How can a small helical protein grip a surface where hydrophobic side chains lie among charged and polar ones? It has to cover the former while offering the latter partners to replace the water they lose. The target here is a DJ-1/PfpI domain-containing protein from Terasakiispira papahanaumokuakeensis, and the binder is a 65-residue minibinder. All structures and binding outcomes below are computed; none comes from measurement.

Target sequence: MQAEVLLLIANGSEDLESVTIIDVLRRANIPLLLTSIEDNVQVTCARGTRIEADICLDALDDAAQYPMLVLPGGVEGAERLAASVQVQQRVKYQVSTGRVLAAICAAPALVLGEKGFLSGKAATCYPRFAERLGVPWQNAAVVEDGALITAQGPGSALAFALTLVTRLRDHYEAERIASEMLVSWP

Starting binder: RSLTREEFRELFALVFVAEASKTSSLSAAEILATPEFERAFERAHREYVERKERRRRASGGSANV

In silico complex, binder last:
């Protein structure tokens, strides 16, 4: 099955956000490529969780396109994502082709807003980074504006991930998964 | 496929200007005109080419899937 989601993780990525996105998307049977931006597939998250990614970003065809790109938070993780030329290339592909671009916590501000990719969009991020978002900050756990999906932080990770399921499948599938996970949705 | 030198330069400029703007009042155009930008770009592009080649050799060009 061709991957539908490219999830980029870095050293310092937020543990809860990363694992929640992985778990929820896999429950939906959405093909996910868990991709390290580091030199190897081993990633150490912000709180010490060690994750083995499927592949390194350097090993991917730089022209390959994915229906959805997902960027987790974690201040250090988001900083590493923001500094990567190859990550910026992936973001540019999503923006220019109208494909789904999703980011949570620090990532909407540090990876997207500071690079001007959010022009004209409503978005959210972790509140401390609101002034670095570059567009009106929305005070909601998850914000959708066209192909852009943003969320505030770890406490929003489930709602964020279920929103991704809704976008790639439908609301019924997201409700089914929320029920399995014993979570109220919406 | 790998990014062309020109594609890489454009994307690197975004990253470089965003970082430089945190400590400088220079415009994007002024930042991109500096010798510092040219040196940083050349170094970053060389490293990128080396990383892509290393990954190609590590996957074995003819390696098993």
């Amino acid at each position: 099955m061709q991957a539908e989601v490219l999830l980029l993780i870095a050293n310092g990525s937020e543990d809860l956000e990363s694992v929640t996105i992985i778990d929820v998307l896999r429950r939906a049977n959405i093909p996910l490529l868990l991709t390290s931006i580091e030199d190897n597939v081993q990633v150490t998250c912000a709180r010490g969780t060690r994750i083995e990614a499927d592949i390194c970003l350097d090993a991917l065809d730089d022209a390959a396109q994915y229906p959805m790109l997902v960027l987790p938070g974690g201040v250090e993780g988001a900083e590493r994502l923001a500094a990567s030329v190859q990550v910026q290339q992936r973001v540019k592909y999503q923006v220019s082709t109208g494909r789904v671009l999703a980011a949570i916590c620090a990532a909407p501000a540090l990876v997207l807003g500071e690079k001007g990719f959010l022009s004209g969009k409503a978005a959210t991020c972790y509140p401390r980074f609101a002034e670095r978002l570059g567009v009106p900050w929305q005070n909601a756990a998850v914000v959708e504006d066209g192909a852009l999906i943003t969320a505030q932080g770890p406490g929003s990770a489930l709602a964020f991930a279920l929103t991704l399921v809704t976008r790639l499948r439908d609301h019924y599938e997201a409700e089914r998964i929320a029920s399995e996970m014993l979570v109220s949705w919406p | 496929r790998s990014l062309t030198r020109e594609e890489f330069r454009e994307l690197f400029a975004l990253v470089f200007v965003a970082e430089a703007s945190k400590t400088s009042s220079l415009s994007a155009a002024e930042i991109l005109a500096t010798p510092e930008f040219e040196r940083a770009f050349e170094r970053a592009h060389r490293e990128y080419v080396e990383r892509k080649e290393r990954r190609r050799r590590a996957s074995g060009g003819s390696a098993n899937v």

The site includes the target's acidic D58, D61 and D62, a helical stretch bearing V85, Q88, Q89 and K92, and K115 and F117. The binder meets it with its N-terminal loop, helix 1 and helix 3. Every change is made in the binder, and each variant is compared with the parent sequence, meaning the best design up to that point.

## Variant 1: R1→I and R51→Q

Problem. The binder's R1 makes backbone hydrogen bonds to target D61 and D62 and rests against target A63. Its R51, in helix 3, forms a salt bridge with target D58. How does predicted affinity respond to R1→I with R51→Q?

Solution. Predicted affinity falls sharply, and no reliable bound arrangement emerges. Both changes remove positive charge beside an acidic patch, a plausible cause, though their effects cannot be separated.

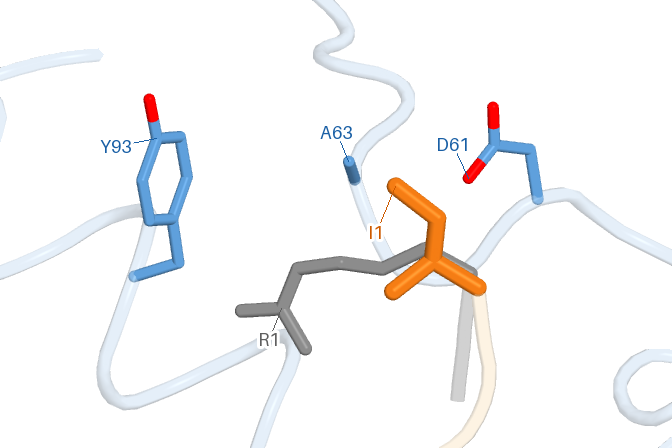
R1→I with target D61, A63 and Y93; in the close-ups, the old side chain is gray, the new one orange and target residues blue. Each close-up shows one of several predicted models, with close polar atoms joined by dashes; a bond that most other predictions lack is treated as absent in the text.

## Variant 2: V65→R

Problem. V65, the binder's last residue, has no lasting contact with the target. Does the V65→R variant hold on more tightly?

Solution. Seemingly not; its predicted grip stays similar. Arginine finds no steady partner either, so the added charge probably just faces solvent.

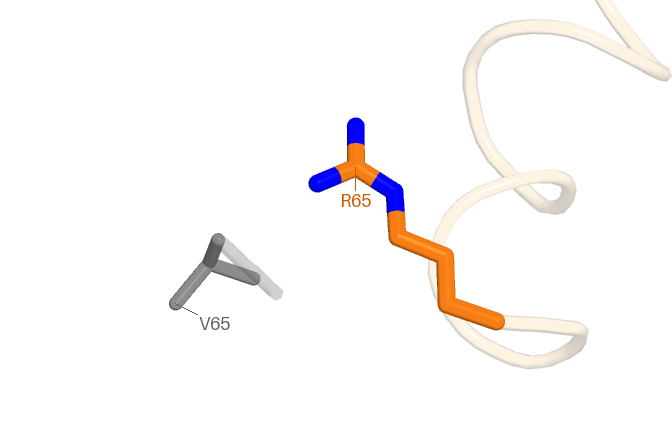
V65→R, with the old binder overlaid on the new pose and no target residue close enough to draw.

## Variant 3: L11→M and R51→E

Problem. In helix 1, the binder's L11 lies against target V85, Q88, Q89 and K92, while its R51 pairs with target D58. Is it fair to say that L11→M with R51→E outperforms the parent sequence?

Solution. No; it is predicted to underperform badly. The binder docks differently, with M11 on target Y93 and E51 on target V85. Glutamate at the old position would repel D58, which could explain the move, but methionine may also contribute.

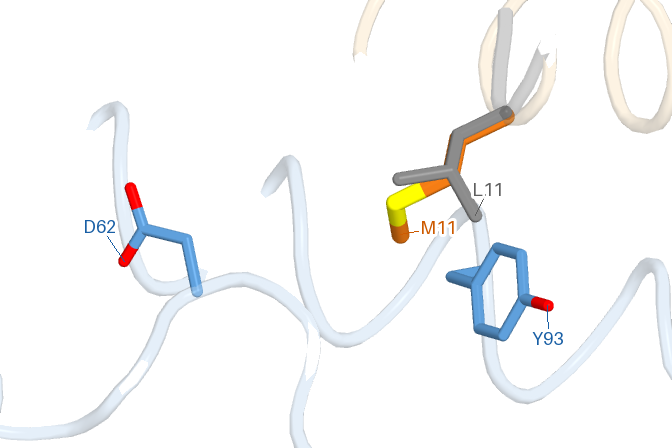
L11→M with target D62 and Y93, the old binder overlaid on the new pose.

## Variant 4: L14→W

Problem. The binder's L14, in helix 1, touches target F117. Does the L14→W variant bind more tightly than the parent sequence?

Solution. No; predicted binding is much weaker. Yet W14 still touches F117 and also reaches target K115, and binder R51 gains a salt bridge to target D39. These contacts do not explain the loss. The bulky indole may simply fit less comfortably than leucine.

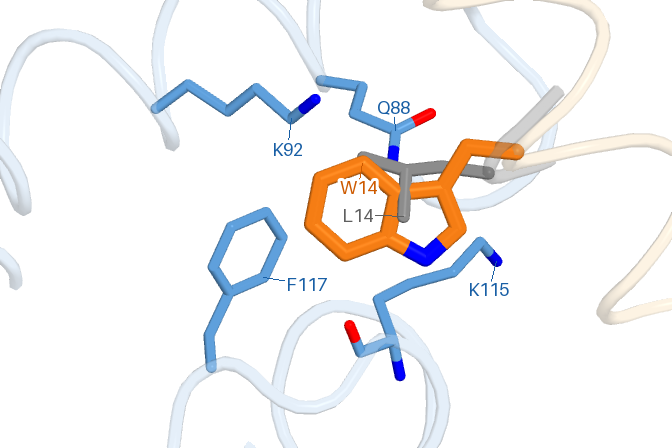
L14→W with target Q88, K92, K115 and F117.

## Variant 5: F8→S

Problem. The ring of binder F8, in helix 1, sits against target V85. Is F8→S a help, a hindrance, or neither?

Solution. A large hindrance, by the prediction. Serine makes no stable contact, and the binder shifts. Its R1 trades a backbone hydrogen bond to target D61 for a salt bridge and side-by-side contact, and leaves target A63. Its L3 moves from target Q89 to target A63. A small polar side chain probably cannot cover V85 as the ring does.

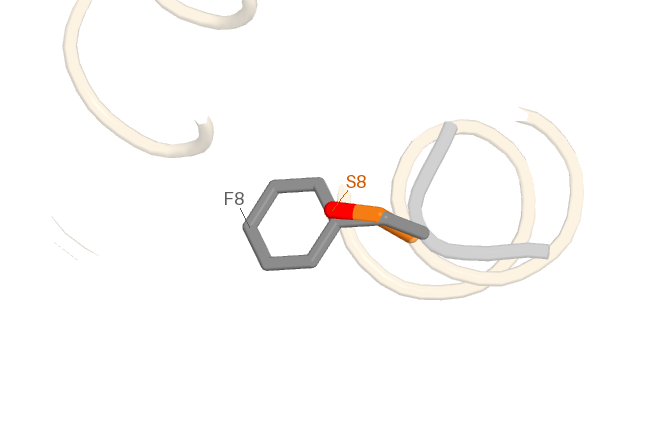
F8→S, with the old binder overlaid on the new pose and no target residue near enough to show.

## Variant 6: S25→P

Problem. The binder's S25 lies in a loop after helix 1 and does not steadily touch the target. How would you describe the impact of S25→P on binding?

Solution. Negligible, most likely, in the model. Proline makes no lasting contact either, and the loop apparently accepts its stiffer backbone.

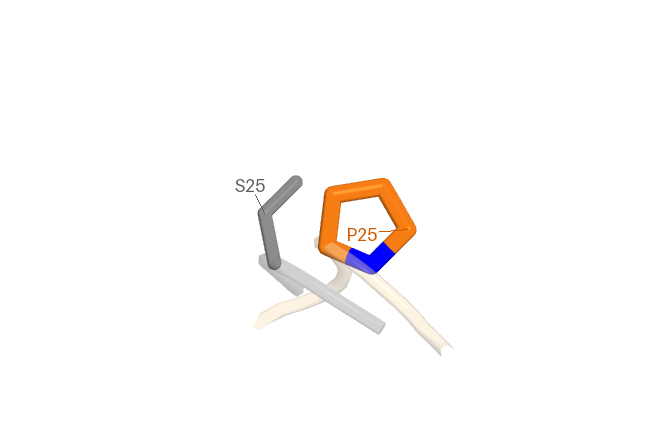
S25→P, with no target residue within drawing range.

## Variant 7: N64→I

Problem. N64, in the binder's C-terminal tail, has no regular partner on the target. Describe the change in predicted affinity resulting from N64→I.

Solution. Predicted affinity holds steady. Isoleucine also fails to settle on the target, and a hydrophobic group is expected to help mainly when it becomes buried.

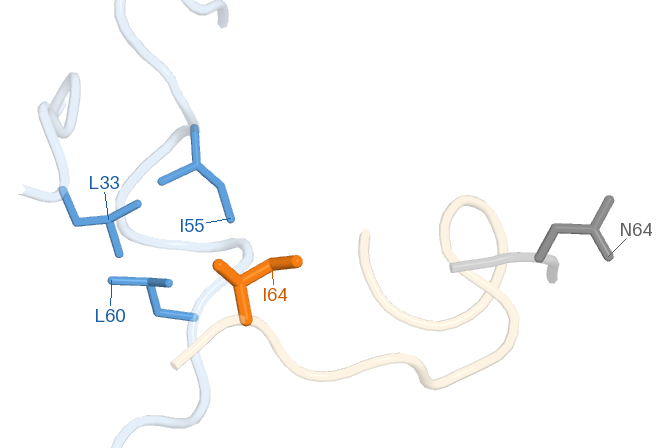
N64→I with target L33, I55 and L60, the old binder overlaid on the new pose.

## Variant 8: V15→I and R51→Y

Problem. The binder's V15, in helix 1, contacts target A83 and Q88, and its R51 bridges to target D58. Does the variant carrying V15→I and R51→Y hold the target more tightly?

Solution. Seemingly not; its predicted grip loosens greatly, leaving no trustworthy pose. Tyrosine cannot form the salt bridge, and every variant lacking R51 has fared poorly. That casts suspicion on R51→Y, although this pair alone cannot clear isoleucine.

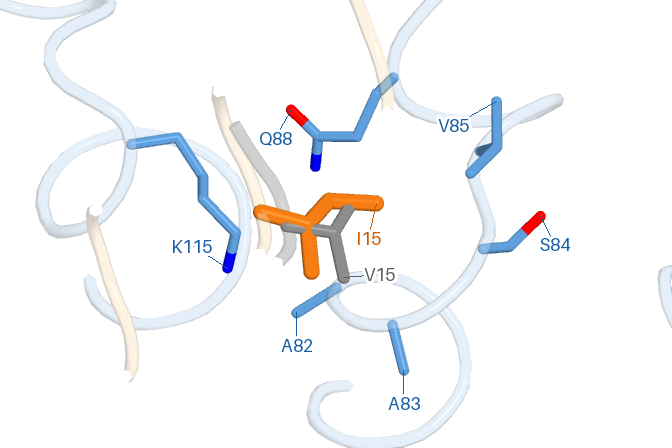
V15→I with target A82, A83, S84, V85, Q88 and K115.

## Variant 9: E38→Q

Problem. The binder's E38 belongs to helix 3 but makes no consistent target contact. Would you say that E38→Q improves on the parent sequence?

Solution. No; predicted performance is on par. Glutamine likewise stays clear of the target, so this charge seems to matter little to the interface.

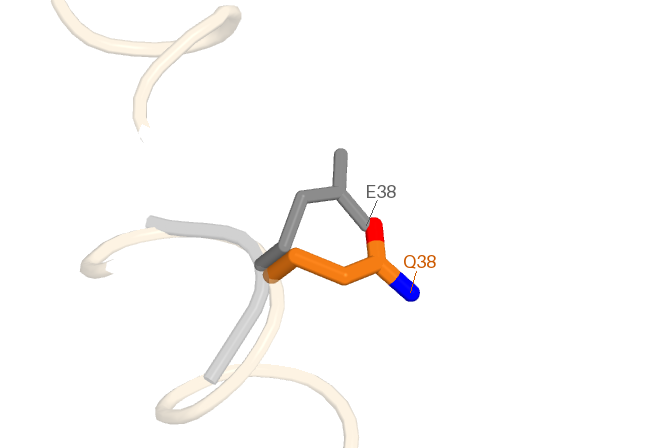
E38→Q, with no target residue close enough to draw.

## Variant 10: V15→I and A63→W

Problem. Binder V15 touches target A83 and Q88, while the binder's own A63, in its tail, has no steady contact. With V15→I and A63→W, does the binder attach more tightly than the parent sequence?

Solution. Yes, it is predicted to bind more tightly, and this variant becomes the parent sequence. I15 keeps the valine's contacts and extends to target V85 and K115, whereas W63 finds no lasting partner. Isoleucine's extra carbon, filling space at the interface, is the likelier cause, though neither change is tested alone. The result also points further toward R51→Y as the trouble in variant 8.

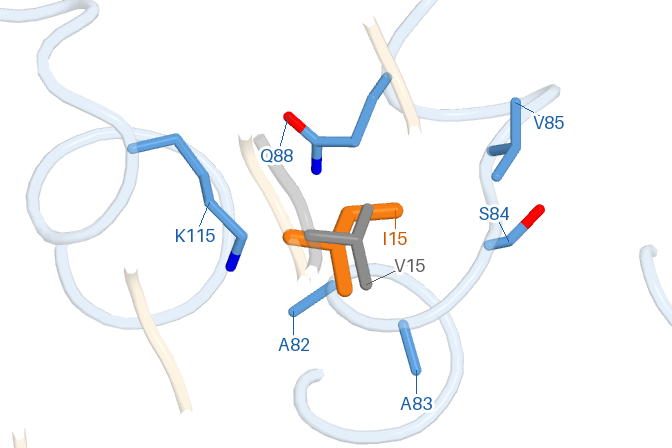
V15→I among target A82, A83, S84, V85, Q88 and K115.

## Variant 11: K22→R

Problem. The binder's K22, in helix 1, forms a salt bridge with target E114 but also lies near the like-charged target R132. What is your verdict on K22→R: help, hindrance, or neither?

Solution. Neither, really, as modelled, so lysine stays. Arginine has the same attractive and repulsive neighbors, which probably leaves the balance intact. Binder I15 loses touch with target K115 at no evident cost.

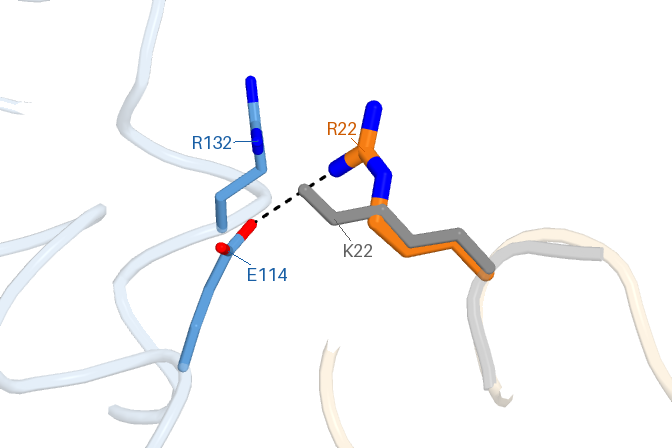
K22→R with target E114 and R132.

## Variant 12: V65→R

Problem. The binder's terminal V65 still has no stable target contact, but its tail now carries W63. What impact does V65→R have in this setting?

Solution. Most likely a negligible one for predicted binding. R65 again goes without a steady partner, suggesting that the tail's tip remains outside the interface.

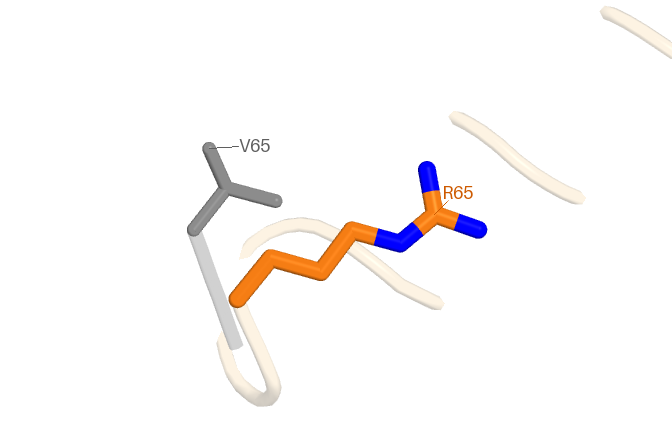
V65→R, with no target residue near enough to show.

## Variant 13: F8→L and I15→R

Problem. Binder F8 touches target V85, and binder I15 touches target A83, V85, Q88 and K115. What happens to predicted affinity with F8→L and I15→R?

Solution. Predicted affinity drops steeply, and the model finds no convincing complex. Leucine may cover V85 less well than the ring, while arginine brings positive charge into a snug spot near K115. Either change, or both, could be responsible.

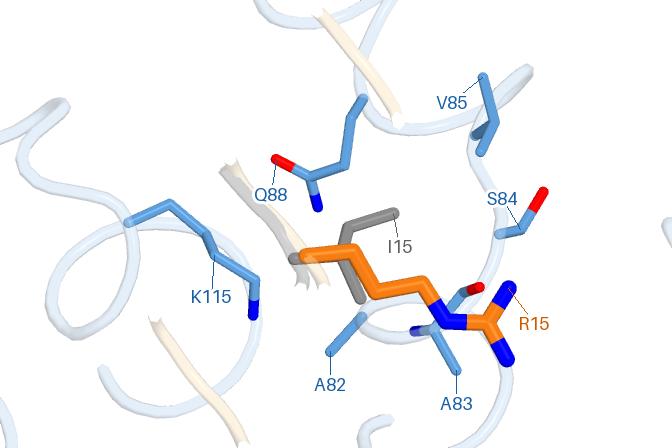
I15→R with target A82, A83, S84, V85, Q88 and K115, the variant overlaid on the earlier design's pose.

## Variant 14: Y48→R

Problem. In helix 3, the binder's Y48 hydrogen-bonds to target D62 and leans on target Q86. Does the Y48→R variant keep a firmer hold?

Solution. Seemingly not; its predicted hold is far looser, with no dependable pose. Arginine could in principle pair with D62, but charge is apparently no substitute for a rigid ring that presents a hydroxyl at the appropriate distance.

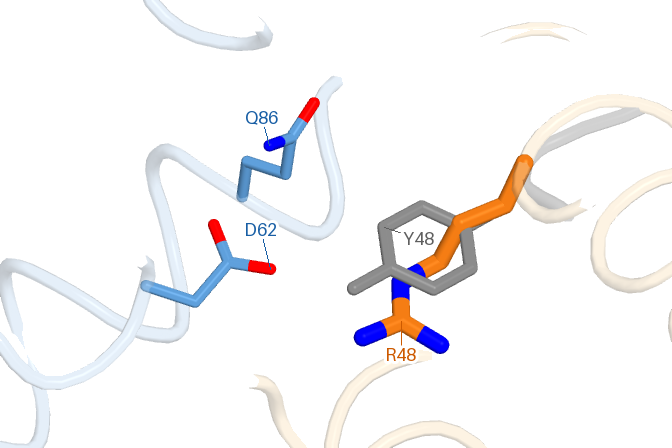
Y48→R with target D62 and Q86, the variant overlaid on the earlier design's pose.

## Variant 15: L11→R

Problem. In the current parent sequence, binder L11 rests on target V85, Q88 and Q89. Can L11→R be said to outperform that sequence?

Solution. No; it is predicted to do far worse, and its placement on the target is uncertain. A long, positive side chain is probably hard to accommodate against this helix, particularly with target K92 nearby.

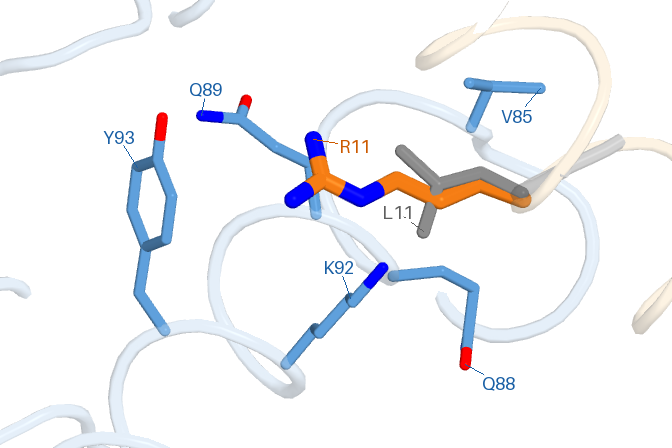
L11→R with target V85, Q88, Q89, K92 and Y93, the variant overlaid on the earlier design's pose.

## Variant 16: L11→G

Problem. Binder L11 again starts against target V85, Q88 and Q89. Does the L11→G variant bind more tightly than the parent sequence?

Solution. Yes, predicted binding is tighter, and this becomes the parent sequence. The backbone of G11 hydrogen-bonds to target Q89. Binder E10 also gains a hydrogen bond to Q89, and binder E7 now touches and hydrogen-bonds to target Y93. Farther along, binder I15 leaves target K115, and binder K22 loses its salt bridge to target E114.

Glycine usually costs helix stability, but removing the side chain may let this part of helix 1 approach the target more closely. That reading fits the poor results with the long arginine and, less cleanly, with methionine, which came with another change.

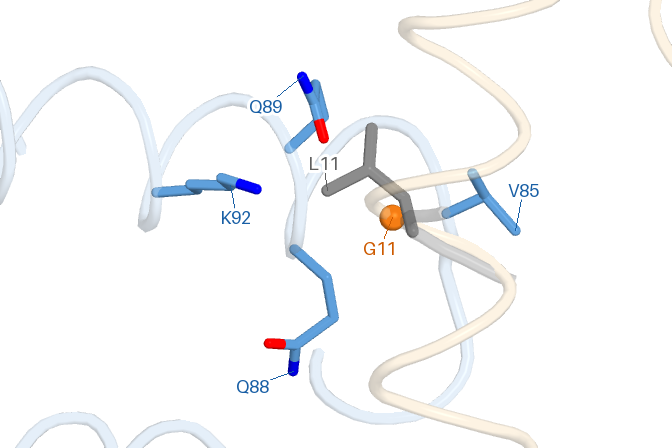
L11→G with target V85, Q88, Q89 and K92.

## Variant 17: L3→N and Y48→W

Problem. The binder's L3, in the N-terminal loop, contacts target D62 and Q89. Its Y48 hydrogen-bonds to D62 and touches target Q86. Do L3→N and Y48→W together help, hinder, or do neither?

Solution. They are predicted to hinder severely, and no credible binding mode remains. Asparagine gives up leucine's nonpolar surface, while tryptophan adds bulk and lacks the hydroxyl. The blame cannot be divided, though both replacements tried for Y48 are consistent with a need for tyrosine's geometry.

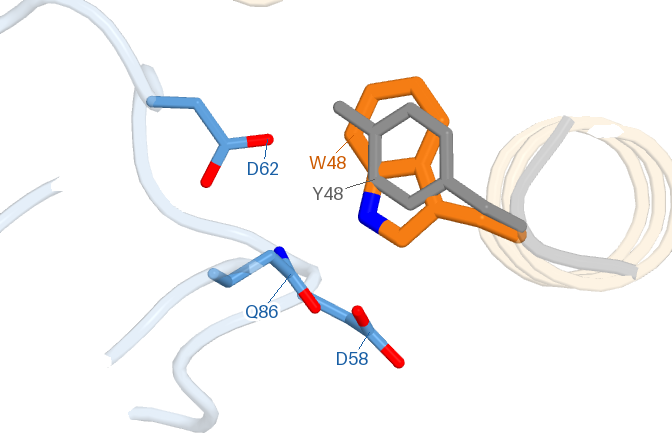
Y48→W with target D58, D62 and Q86, the variant overlaid on the earlier design's pose.

## What this target wants

The best design is variant 16, carrying L11→G, V15→I and A63→W. Its predicted binding is far better than that of the starting binder, and its interface is modelled with confidence.

Final binder: RSLTREEFREGFALIFVAEASKTSSLSAAEILATPEFERAFERAHREYVERKERRRRASGGSWNV

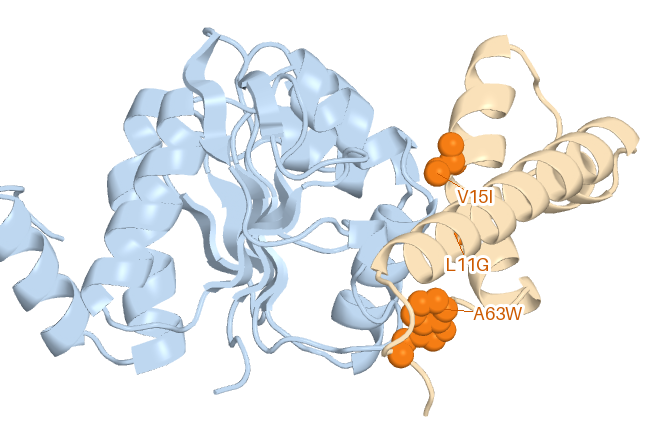
The final complex, with the target pale blue, the binder pale orange and side chains that differ from the start as orange spheres.

On binder helix 1, the predictions favor hydrophobic side chains of well-matched size: F8 on target V85, L14 on target F117, and probably I15 against target A83, S84, V85 and Q88. Binder F12 also covers V85 but is never varied. At position 11 they favor glycine, with its backbone bonded to target Q89, while binder E7 engages target Y93 and binder E10 engages target Q89 and K92.

On helix 3, they favor Y48 bonded to target D62 and a positive R51 paired with target D58, although R51 is only ever changed alongside another residue. The untested binder K52 adds a salt bridge to D62, and it and binder R55 hydrogen-bond to the target's backbone. Binder R1 and L3 also lie against the target's acidic loop and appear worth keeping.

The predictions argue against serine at binder position 8, tryptophan at 14 and arginine at 11 or 48, and more tentatively against arginine at 15 or loss of the positive charge at 51. The changes tried at 22, 25, 38, 64 and 65 make little predicted difference. Close fit around target V85 and Q89, with well-placed partners for target D58 and D62, appears to matter most.